# A nanobody against a Parvularcula phosphatase

The target is a TIGR01244 family phosphatase from Parvularcula.

Target sequence: MDRPLNGRITVAGQISPDQLPAIKASGHNVLVDSRPDQEVGDDLQSERMRIAAEAAGLTFHYIPMTPGQMPEPSAVADFLAALQGGKVFAYCGGGPRAIVLASFAAAQEGKPIEEILDDARSAGIDLSPARQQLIERGASEG

Starting nanobody, numbered sequentially along the chain: DVQLQASGGGSVQAGGSLRLSCVASQNISSFYDMGWYRQVPGSQRERVALIGDFFIIYAGSVEGRFTISRDNAKNSIYLQMNNLKPEDSAVYYCRARSGGDYWGQGTQVTVSS

Predicted complex (target, then binder):
Amino acid sequence: MDRPLNGRITVAGQISPDQLPAIKASGHNVLVDSRPDQEVGDDLQSERMRIAAEAAGLTFHYIPMTPGQMPEPSAVADFLAALQGGKVFAYCGGGPRAIVLASFAAAQEGKPIEEILDDARSAGIDLSPARQQLIERGASEG
Amino acid sequence: DVQLQASGGGSVQAGGSLRLSCVASQNISSFYDMGWYRQVPGSQRERVALIGDFFIIYAGSVEGRFTISRDNAKNSIYLQMNNLKPEDSAVYYCRARSGGDYWGQGTQVTVSS
Repeated sequence: MDRPLNGRITVAGQISPDQLPAIKASGHNVLVDSRPDQEVGDDLQSERMRIAAEAAGLTFHYIPMTPGQMPEPSAVADFLAALQGGKVFAYCGGGPRAIVLASFAAAQEGKPIEEILDDARSAGIDLSPARQQLIERGASEG
Repeated sequence: DVQLQASGGGSVQAGGSLRLSCVASQNISSFYDMGWYRQVPGSQRERVALIGDFFIIYAGSVEGRFTISRDNAKNSIYLQMNNLKPEDSAVYYCRARSGGDYWGQGTQVTVSS
């Protein structure tokens, strides 16, 4: 299910192309696909999702995240660029990768560490194991 | 060829506690994540808790009552289950994920009112 992370970002697990008009109608401007193409079948490939997103009026970014790995700085930069397009809907397969990516983007913007952790927890994920990495990537300590 | 051995189930009265353990046959640091799922007969397995290097996730129905943890030296994860309720009764399964899914045998948890 989708969950608000903060006022700019909604996070979710896998979605289907037929959900995209409703995502646009709910006020989102940008779709971020963080699920690598090798994890999905033909109908969910990033090129198919791009076509459907653009048809629904959403800007599309493919920012694949490998399970179990910290986001690369380039993926974080791409996510921050996606945020320049407005309210972002970010998805992956099971949920945590989209939240992790968005949280490291907030860290790079210098957001307070406790705010980042609280936002993630409200969206259903405890990022306290990543506290030190978030601080190293730019989160302020208060 | 990953083997997961789950244990720690049993019967307890509502309000009680149980601690589940799952021991893996290889280093658990090689998995993307590990976790606990539960299943009541006639229903799908539901995710109870997950733990990875960067995150922990709980189902909303158990948040604040259950705690997942891991001990890399013992190749184990644990689920501390406090303030148990009858609706927590289920078979609990350990899962590990890397390129595929690995499941342990279930351990029964029964909570009487």

Every structure and outcome here is a computed prediction, with no affinity measured.

## D53->S

We begin in the binder's CDR2, where D53 just grazes target G68 and P129. Serine is predicted to be neutral, so we keep the starting sequence as the working design. S53 makes the same faint contacts, although binder F55 loses target P96. The acidic group probably contributes little here.

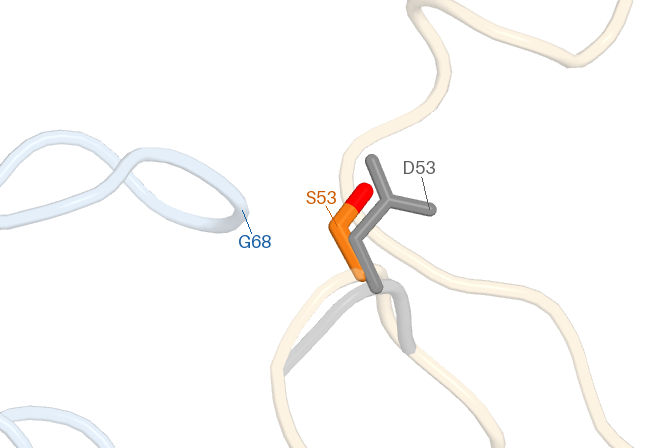
D53->S beside target G68, with the old side chain gray, the new one orange and target residues blue. Dashes in these pictures mark polar contacts in a single prediction; the text goes by what most predictions agree on, which may be fewer bonds.

## F54->L

Next door, binder F54 lies against target Q69, M70, A130 and Q133. Leucine is predicted to strengthen binding, and this mutant becomes the working design. L54 keeps M70 and A130 and gives up the glutamines. A smaller aliphatic group may fit these nonpolar partners more comfortably than a ring.

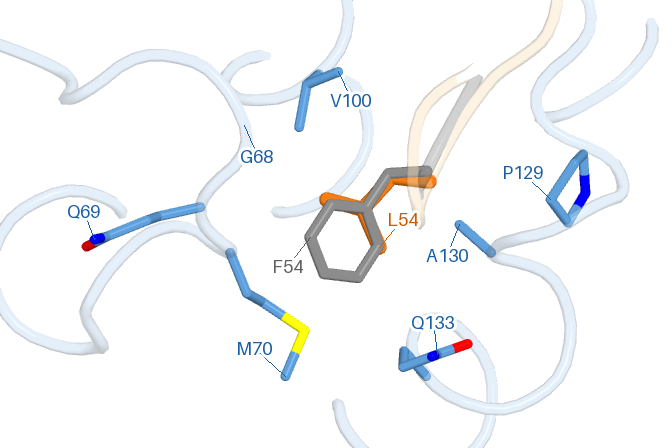
F54->L among target Q69, M70, A130 and Q133.

## I56->T

Binder I56 forms a backbone-to-backbone hydrogen bond with target D126, while its side chain rests on D126 and P129. With threonine, the modelled interface deteriorates sharply, and we keep isoleucine. T56 bonds to the backbone of target G68 instead, in a changed pose. Both residues are beta-branched, so the likely trouble is trading nonpolar surface for a hydroxyl.

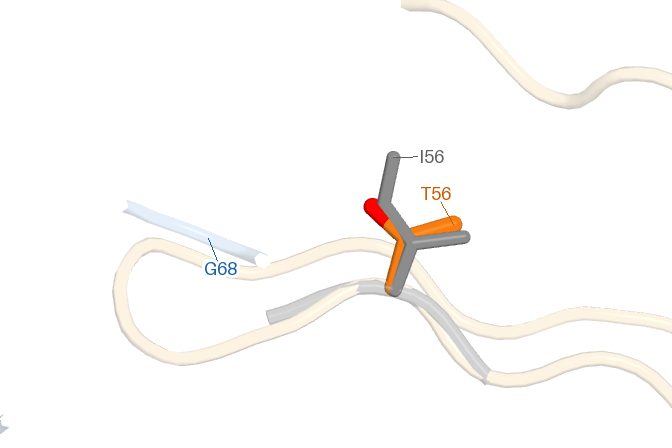
I56->T near target G68, with the old binder laid onto the new pose.

## F55->Y/I56->V

Binder F55 sits against target P96 and I125, and I56 holds D126 and P129. The pair of mutations leaves predicted binding about the same, and the working design stays. Y55 exchanges P96 for G68, and V56 retains only the backbone bond. Binder Y32 and L54 gain target T66 and Q69, respectively. Nonpolar valine seems tolerable, though opposing effects could be cancelling.

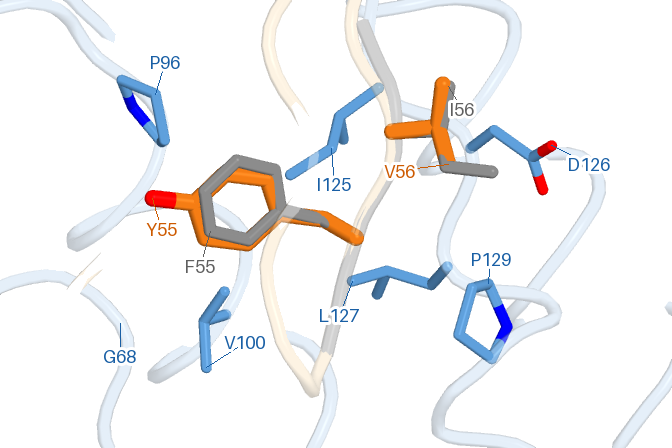
F55->Y/I56->V near target G68, P96, I125, D126 and P129.

## D33->E/F55->Y

Binder D33, in CDR1, has no steady partner, while F55 touches target P96 and I125. This mutant is predicted to bind more tightly, and both mutations join L54 in the working design. Y55 keeps the same partners, and E33 has no lasting contact either. The contacts do not explain the gain, and we cannot credit either mutation alone.

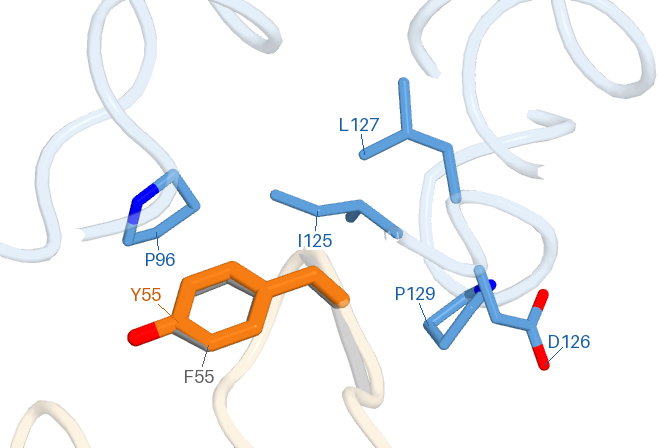
F55->Y near target P96 and I125.

## L54->F/Y55->R/I56->F

Now we change the heart of CDR2, where L54 meets target M70 and A130, Y55 meets P96 and I125, and I56 meets D126 and P129. Predicted binding weakens greatly, so none of this is kept. No reliable complex emerges. Placing a charge at a nonpolar patch, flanked by bulkier residues, may be too much to accommodate.

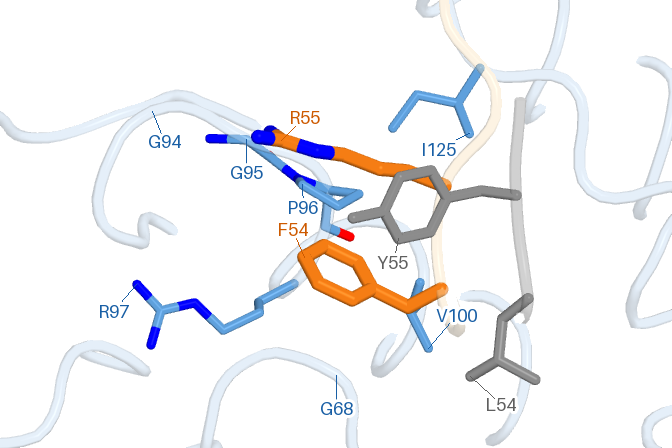
L54->F/Y55->R laid onto the earlier design's pose, near target G68, P96, R97 and I125.

## D53->I/L54->E/Y55->L

Binder D53 skims target P129, L54 leans on M70 and A130, and Y55 covers P96 and I125. The mutant is a far poorer predicted binder and is set aside. Its placement on the target is too uncertain to read contacts. Glutamate would be costly to bury beside methionine and alanine, and losing the ring at 55 may add to the damage.

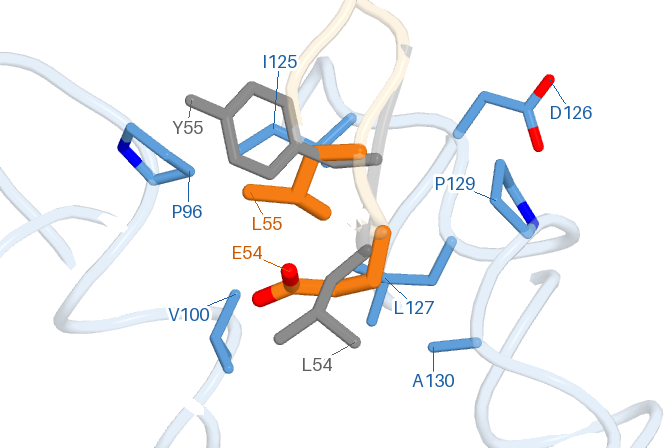
L54->E/Y55->L laid onto the earlier design's pose, near target P96, I125 and A130.

## Y32->S/Y55->F/I57->Y

In CDR1, binder Y32 rests on the target loop at P67 and G68, while Y55 and I57 share P96 and I125. Together these mutations are predicted to be strongly deleterious, and we drop them. S32 keeps only P67, Y57 keeps only I125, and binder I56 loses its side-chain contact with target D126. F55 retains both partners and served in earlier designs, so suspicion falls mainly on positions 32 and 57.

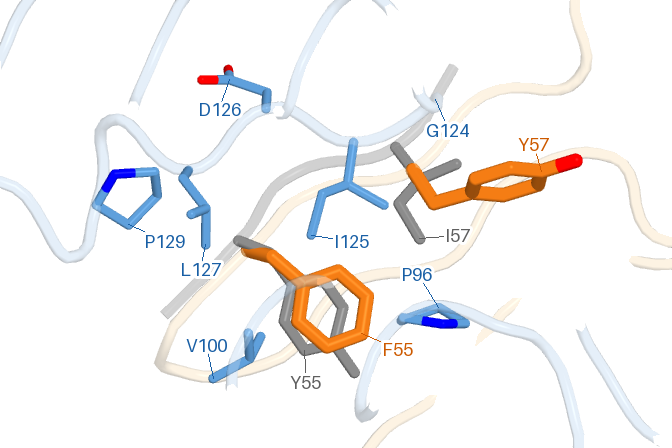
Y55->F/I57->Y near target P96, I125 and D126.

## S30->F/Y32->T/L54->F

Binder S30 has no regular contact, Y32 touches target P67 and G68, and L54 touches M70 and A130. The modelled interface deteriorates markedly, leaving the working design as it was. F30 finds no partner, and T32 only brushes the loop. F54 spreads across target G68, Q69, M70, V100, L127 and A130, while binder Y55 loses P96. The larger ring may gain its contacts at its neighbour's expense.

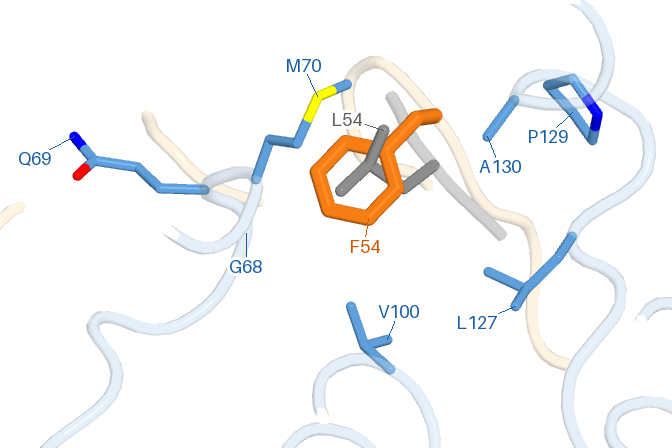
L54->F among target G68, Q69, M70, V100, L127 and A130.

## I56->N

We return to binder I56, with its backbone bond to target D126 and its side chain against D126 and P129. Asparagine is predicted to weaken binding, so isoleucine stays. N56 preserves the backbone bond and even adds a hydrogen bond to D126, but it loses P129. A polar bond that competes with water apparently does not make up for the nonpolar surface removed.

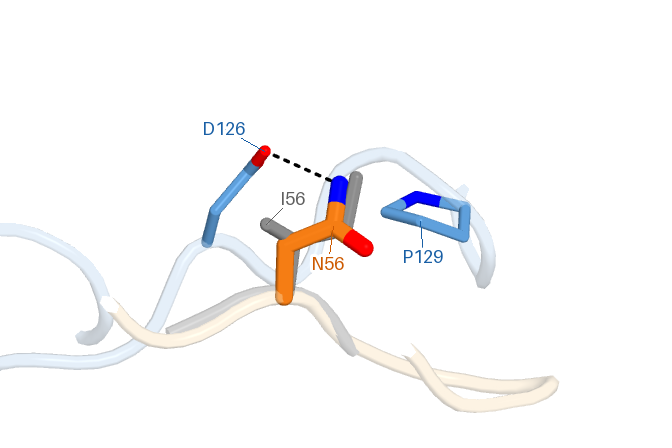
I56->N beside target D126 and P129.

## Y32->T/Y55->M

These binder tyrosines contact separate patches, Y32 at target P67 and G68, and Y55 at P96 and I125. The mutant is predicted to bind far more weakly and is not retained. It settles into no trustworthy orientation. Methionine is hydrophobic but may be a poor substitute for a flat ring, although T32 could share the blame.

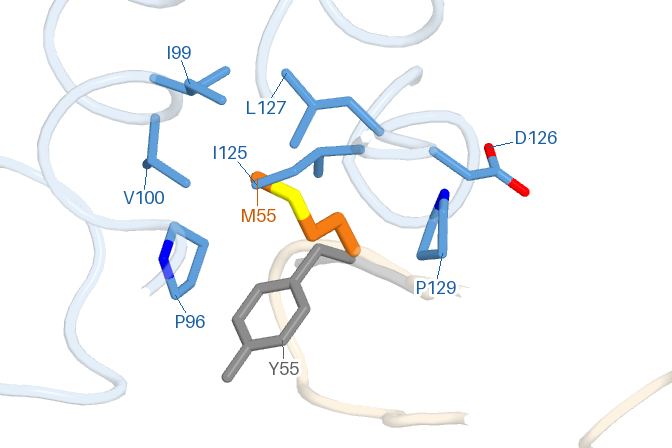
Y55->M laid onto the earlier design's pose, near target P96, V100 and I125.

## D53->S/L54->W/I56->K

Binder D53 lightly touches target P129, L54 contacts M70 and A130, and I56 contacts D126 and P129. We see a large predicted loss of binding and keep the working design. S53 still skims P129. W54 hydrogen-bonds to the target G68 backbone and reaches Q69, M70, V100, L127 and A130, but binder Y55 again loses P96. K56 keeps D126, without a salt bridge, and loses P129. Crowding at 54 and charge at 56 are both plausible causes.

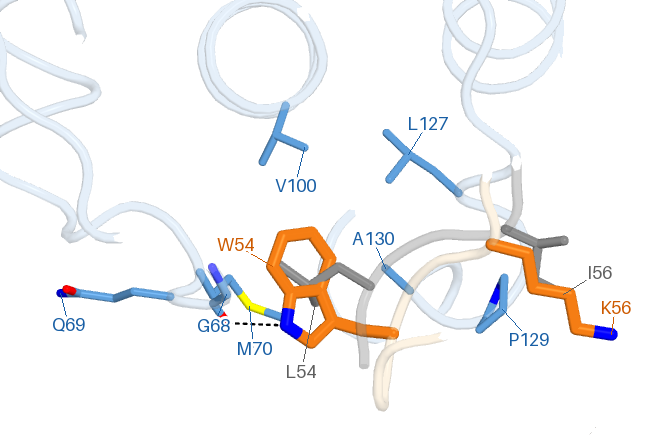
L54->W/I56->K near target G68, M70, V100, L127, P129 and A130.

## Y55->K/I57->V

Binder Y55 and I57 both lie against target P96 and I125. These substitutions are predicted to weaken binding severely, and we pass over them. The model offers no dependable arrangement of the chains. Valine is a modest trim, so the likelier cause is lysine, which puts a charge on a hydrophobic patch close to target R97.

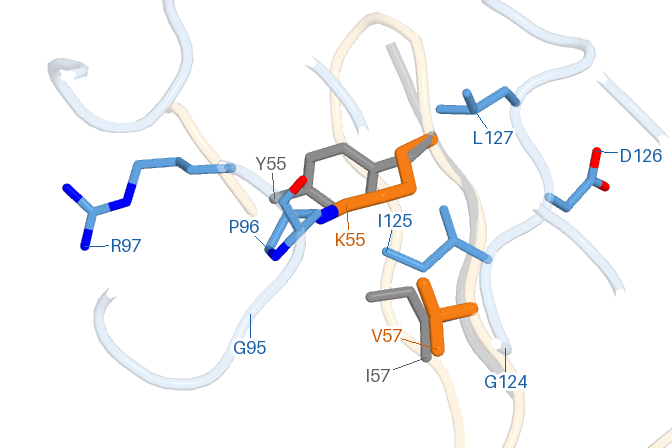
Y55->K/I57->V laid onto the earlier design's pose, near target P96, R97 and I125.

## D53->S/L54->P/I56->F

We start again from binder D53 grazing target P129, L54 on M70 and A130, and I56 on D126 and P129. This combination is a much poorer predicted binder and goes no further. S53 now grazes G68, while P54 and F56 keep their predecessors' partners, and binder E63 gains a salt bridge with target R121. However, binder Y32 loses G68 and I57 loses P96. Proline's rigidity or the added bulk may shift how the loop sits.

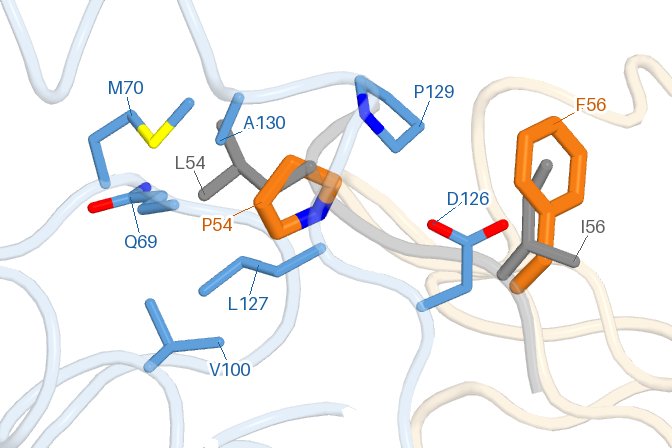
L54->P/I56->F near target M70, D126, P129 and A130.

## Y32->E/D53->Y

Binder Y32 lies along target P67 and G68, and D53 sits at the fringe of P129. The predicted effect is highly deleterious, so neither mutation is adopted. E32 keeps only P67, Y53 makes glancing contact with G68, P129 and Q133, and binder I56 no longer rests its side chain on D126. The uncharged loop offers glutamate no complementary charge, and the new ring seems to gain little.

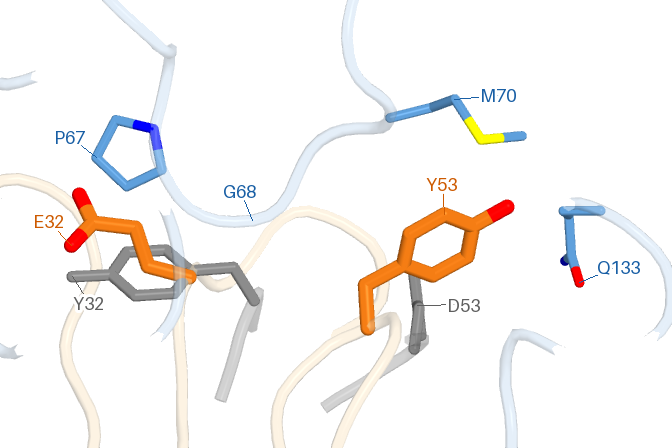
Y32->E/D53->Y near target P67, G68 and Q133.

## L54->Y/D101->T

Binder L54 touches target M70 and A130, while D101, in CDR3, has no steady partner. The mutant is predicted to bind much more weakly, and the working design stands. Y54 has the same partners as leucine, and T101 has none, so the contacts leave the loss unexplained. It fits the earlier preference for leucine over a ring, but T101 could also matter.

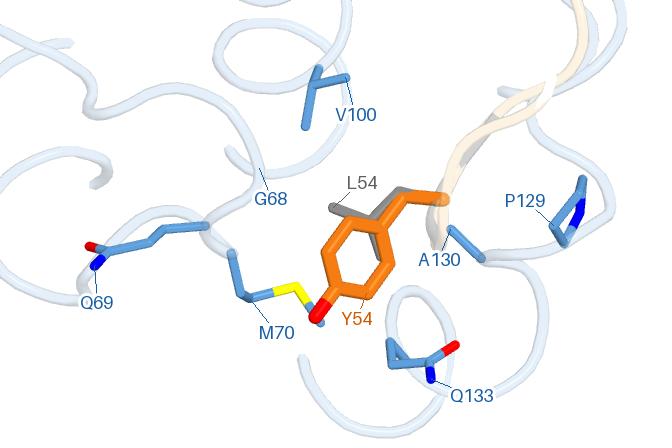
L54->Y near target M70 and A130.

## Y32->G/I57->V/G99->K

Binder Y32 contacts target P67 and G68, I57 contacts P96 and I125, and G99 in CDR3 has no lasting contact. The modelled interface improves, and all three mutations enter the working design. G32 only brushes the loop, V57 keeps I125, and K99 grazes target T66. Binder I56 loses side-chain contact with D126, but Y55 gains G68 and V100, including a hydrogen bond to the G68 backbone. Smaller side chains may let Y55 settle in, although no single mutation can take the credit.

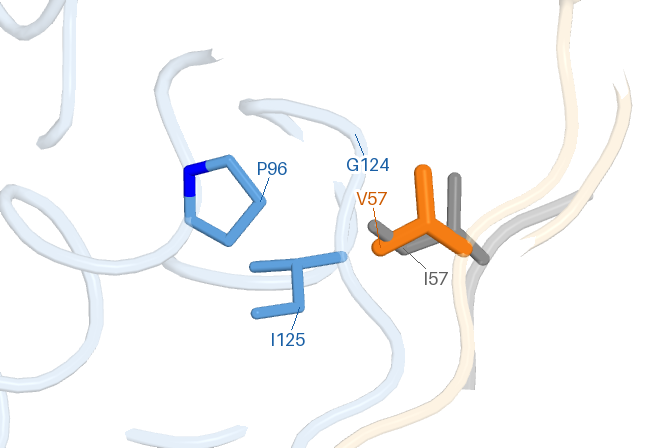
I57->V near target P96, G124 and I125.

## D53->P/L54->P

Binder D53 is in marginal contact with target P129, and L54 rests against M70 and A130. The prolines are predicted to weaken binding, so the working design is unchanged. P53 now meets G68, and P54 touches G68, M70 and V100 but loses A130. Consecutive prolines restrict the backbone and may bend CDR2 away from its preferred shape.

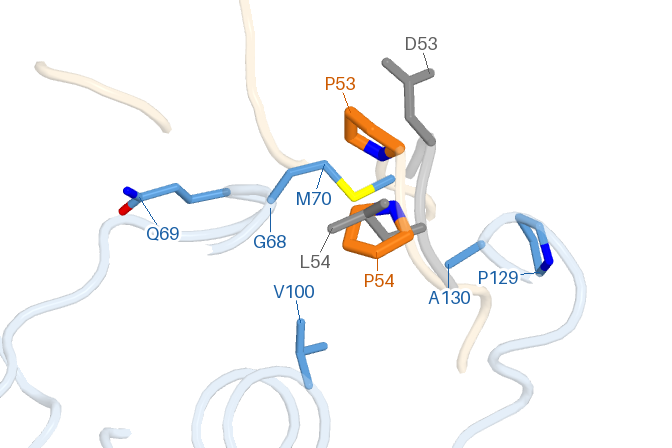
D53->P/L54->P near target G68, M70, V100 and A130.

## What this target wants

The best design carries Y32->G/D33->E/F54->L/F55->Y/I57->V/G99->K and is a far better predicted binder than the start, with a confidently modelled interface.

Final sequence: DVQLQASGGGSVQAGGSLRLSCVASQNISSFGEMGWYRQVPGSQRERVALIGDLYIVYAGSVEGRFTISRDNAKNSIYLQMNNLKPEDSAVYYCRARSKGDYWGQGTQVTVSS

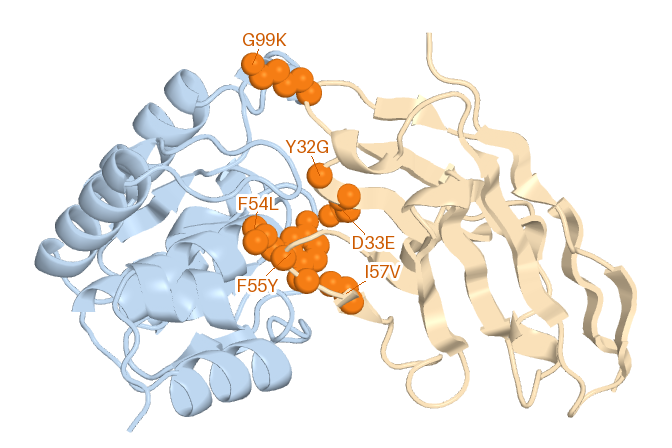
The whole final complex, with the target pale blue, the binder pale orange and side chains that differ from the start as orange spheres.

The predictions favor an interface carried by binder positions 54 to 57. At 54, they favor leucine against target M70 and A130. At 55, they favor a ring, here a tyrosine that lies against target G68, P96, V100 and I125 and hydrogen-bonds to the G68 backbone. Position 56 bonds to the target D126 backbone and does best with isoleucine, or perhaps valine. Position 57 suits valine or isoleucine against target I125.

Around this core, binder E33 rests on target P67, and framework R47 hydrogen-bonds to the target G94 backbone. Binder R97 touches target P67 and forms a salt bridge with target E39, though it also sits near the like charge of the target's own R97. Neither binder arginine was varied, so their importance is untested. Position 32 need not be aromatic, since glycine appears in the best design, whereas mutants with serine, threonine or glutamate there all fared poorly in prediction.

The predictions argue against polar side chains at 56 and, with less certainty because those mutations mostly came in combinations, against charges at 54 to 56, rings or proline at 54, and losing the ring at 55. Extra contacts alone do not ensure tighter predicted binding: what the models favor is a compact, largely nonpolar CDR2 with its aromatic residue well seated and its backbone bond to target D126 intact.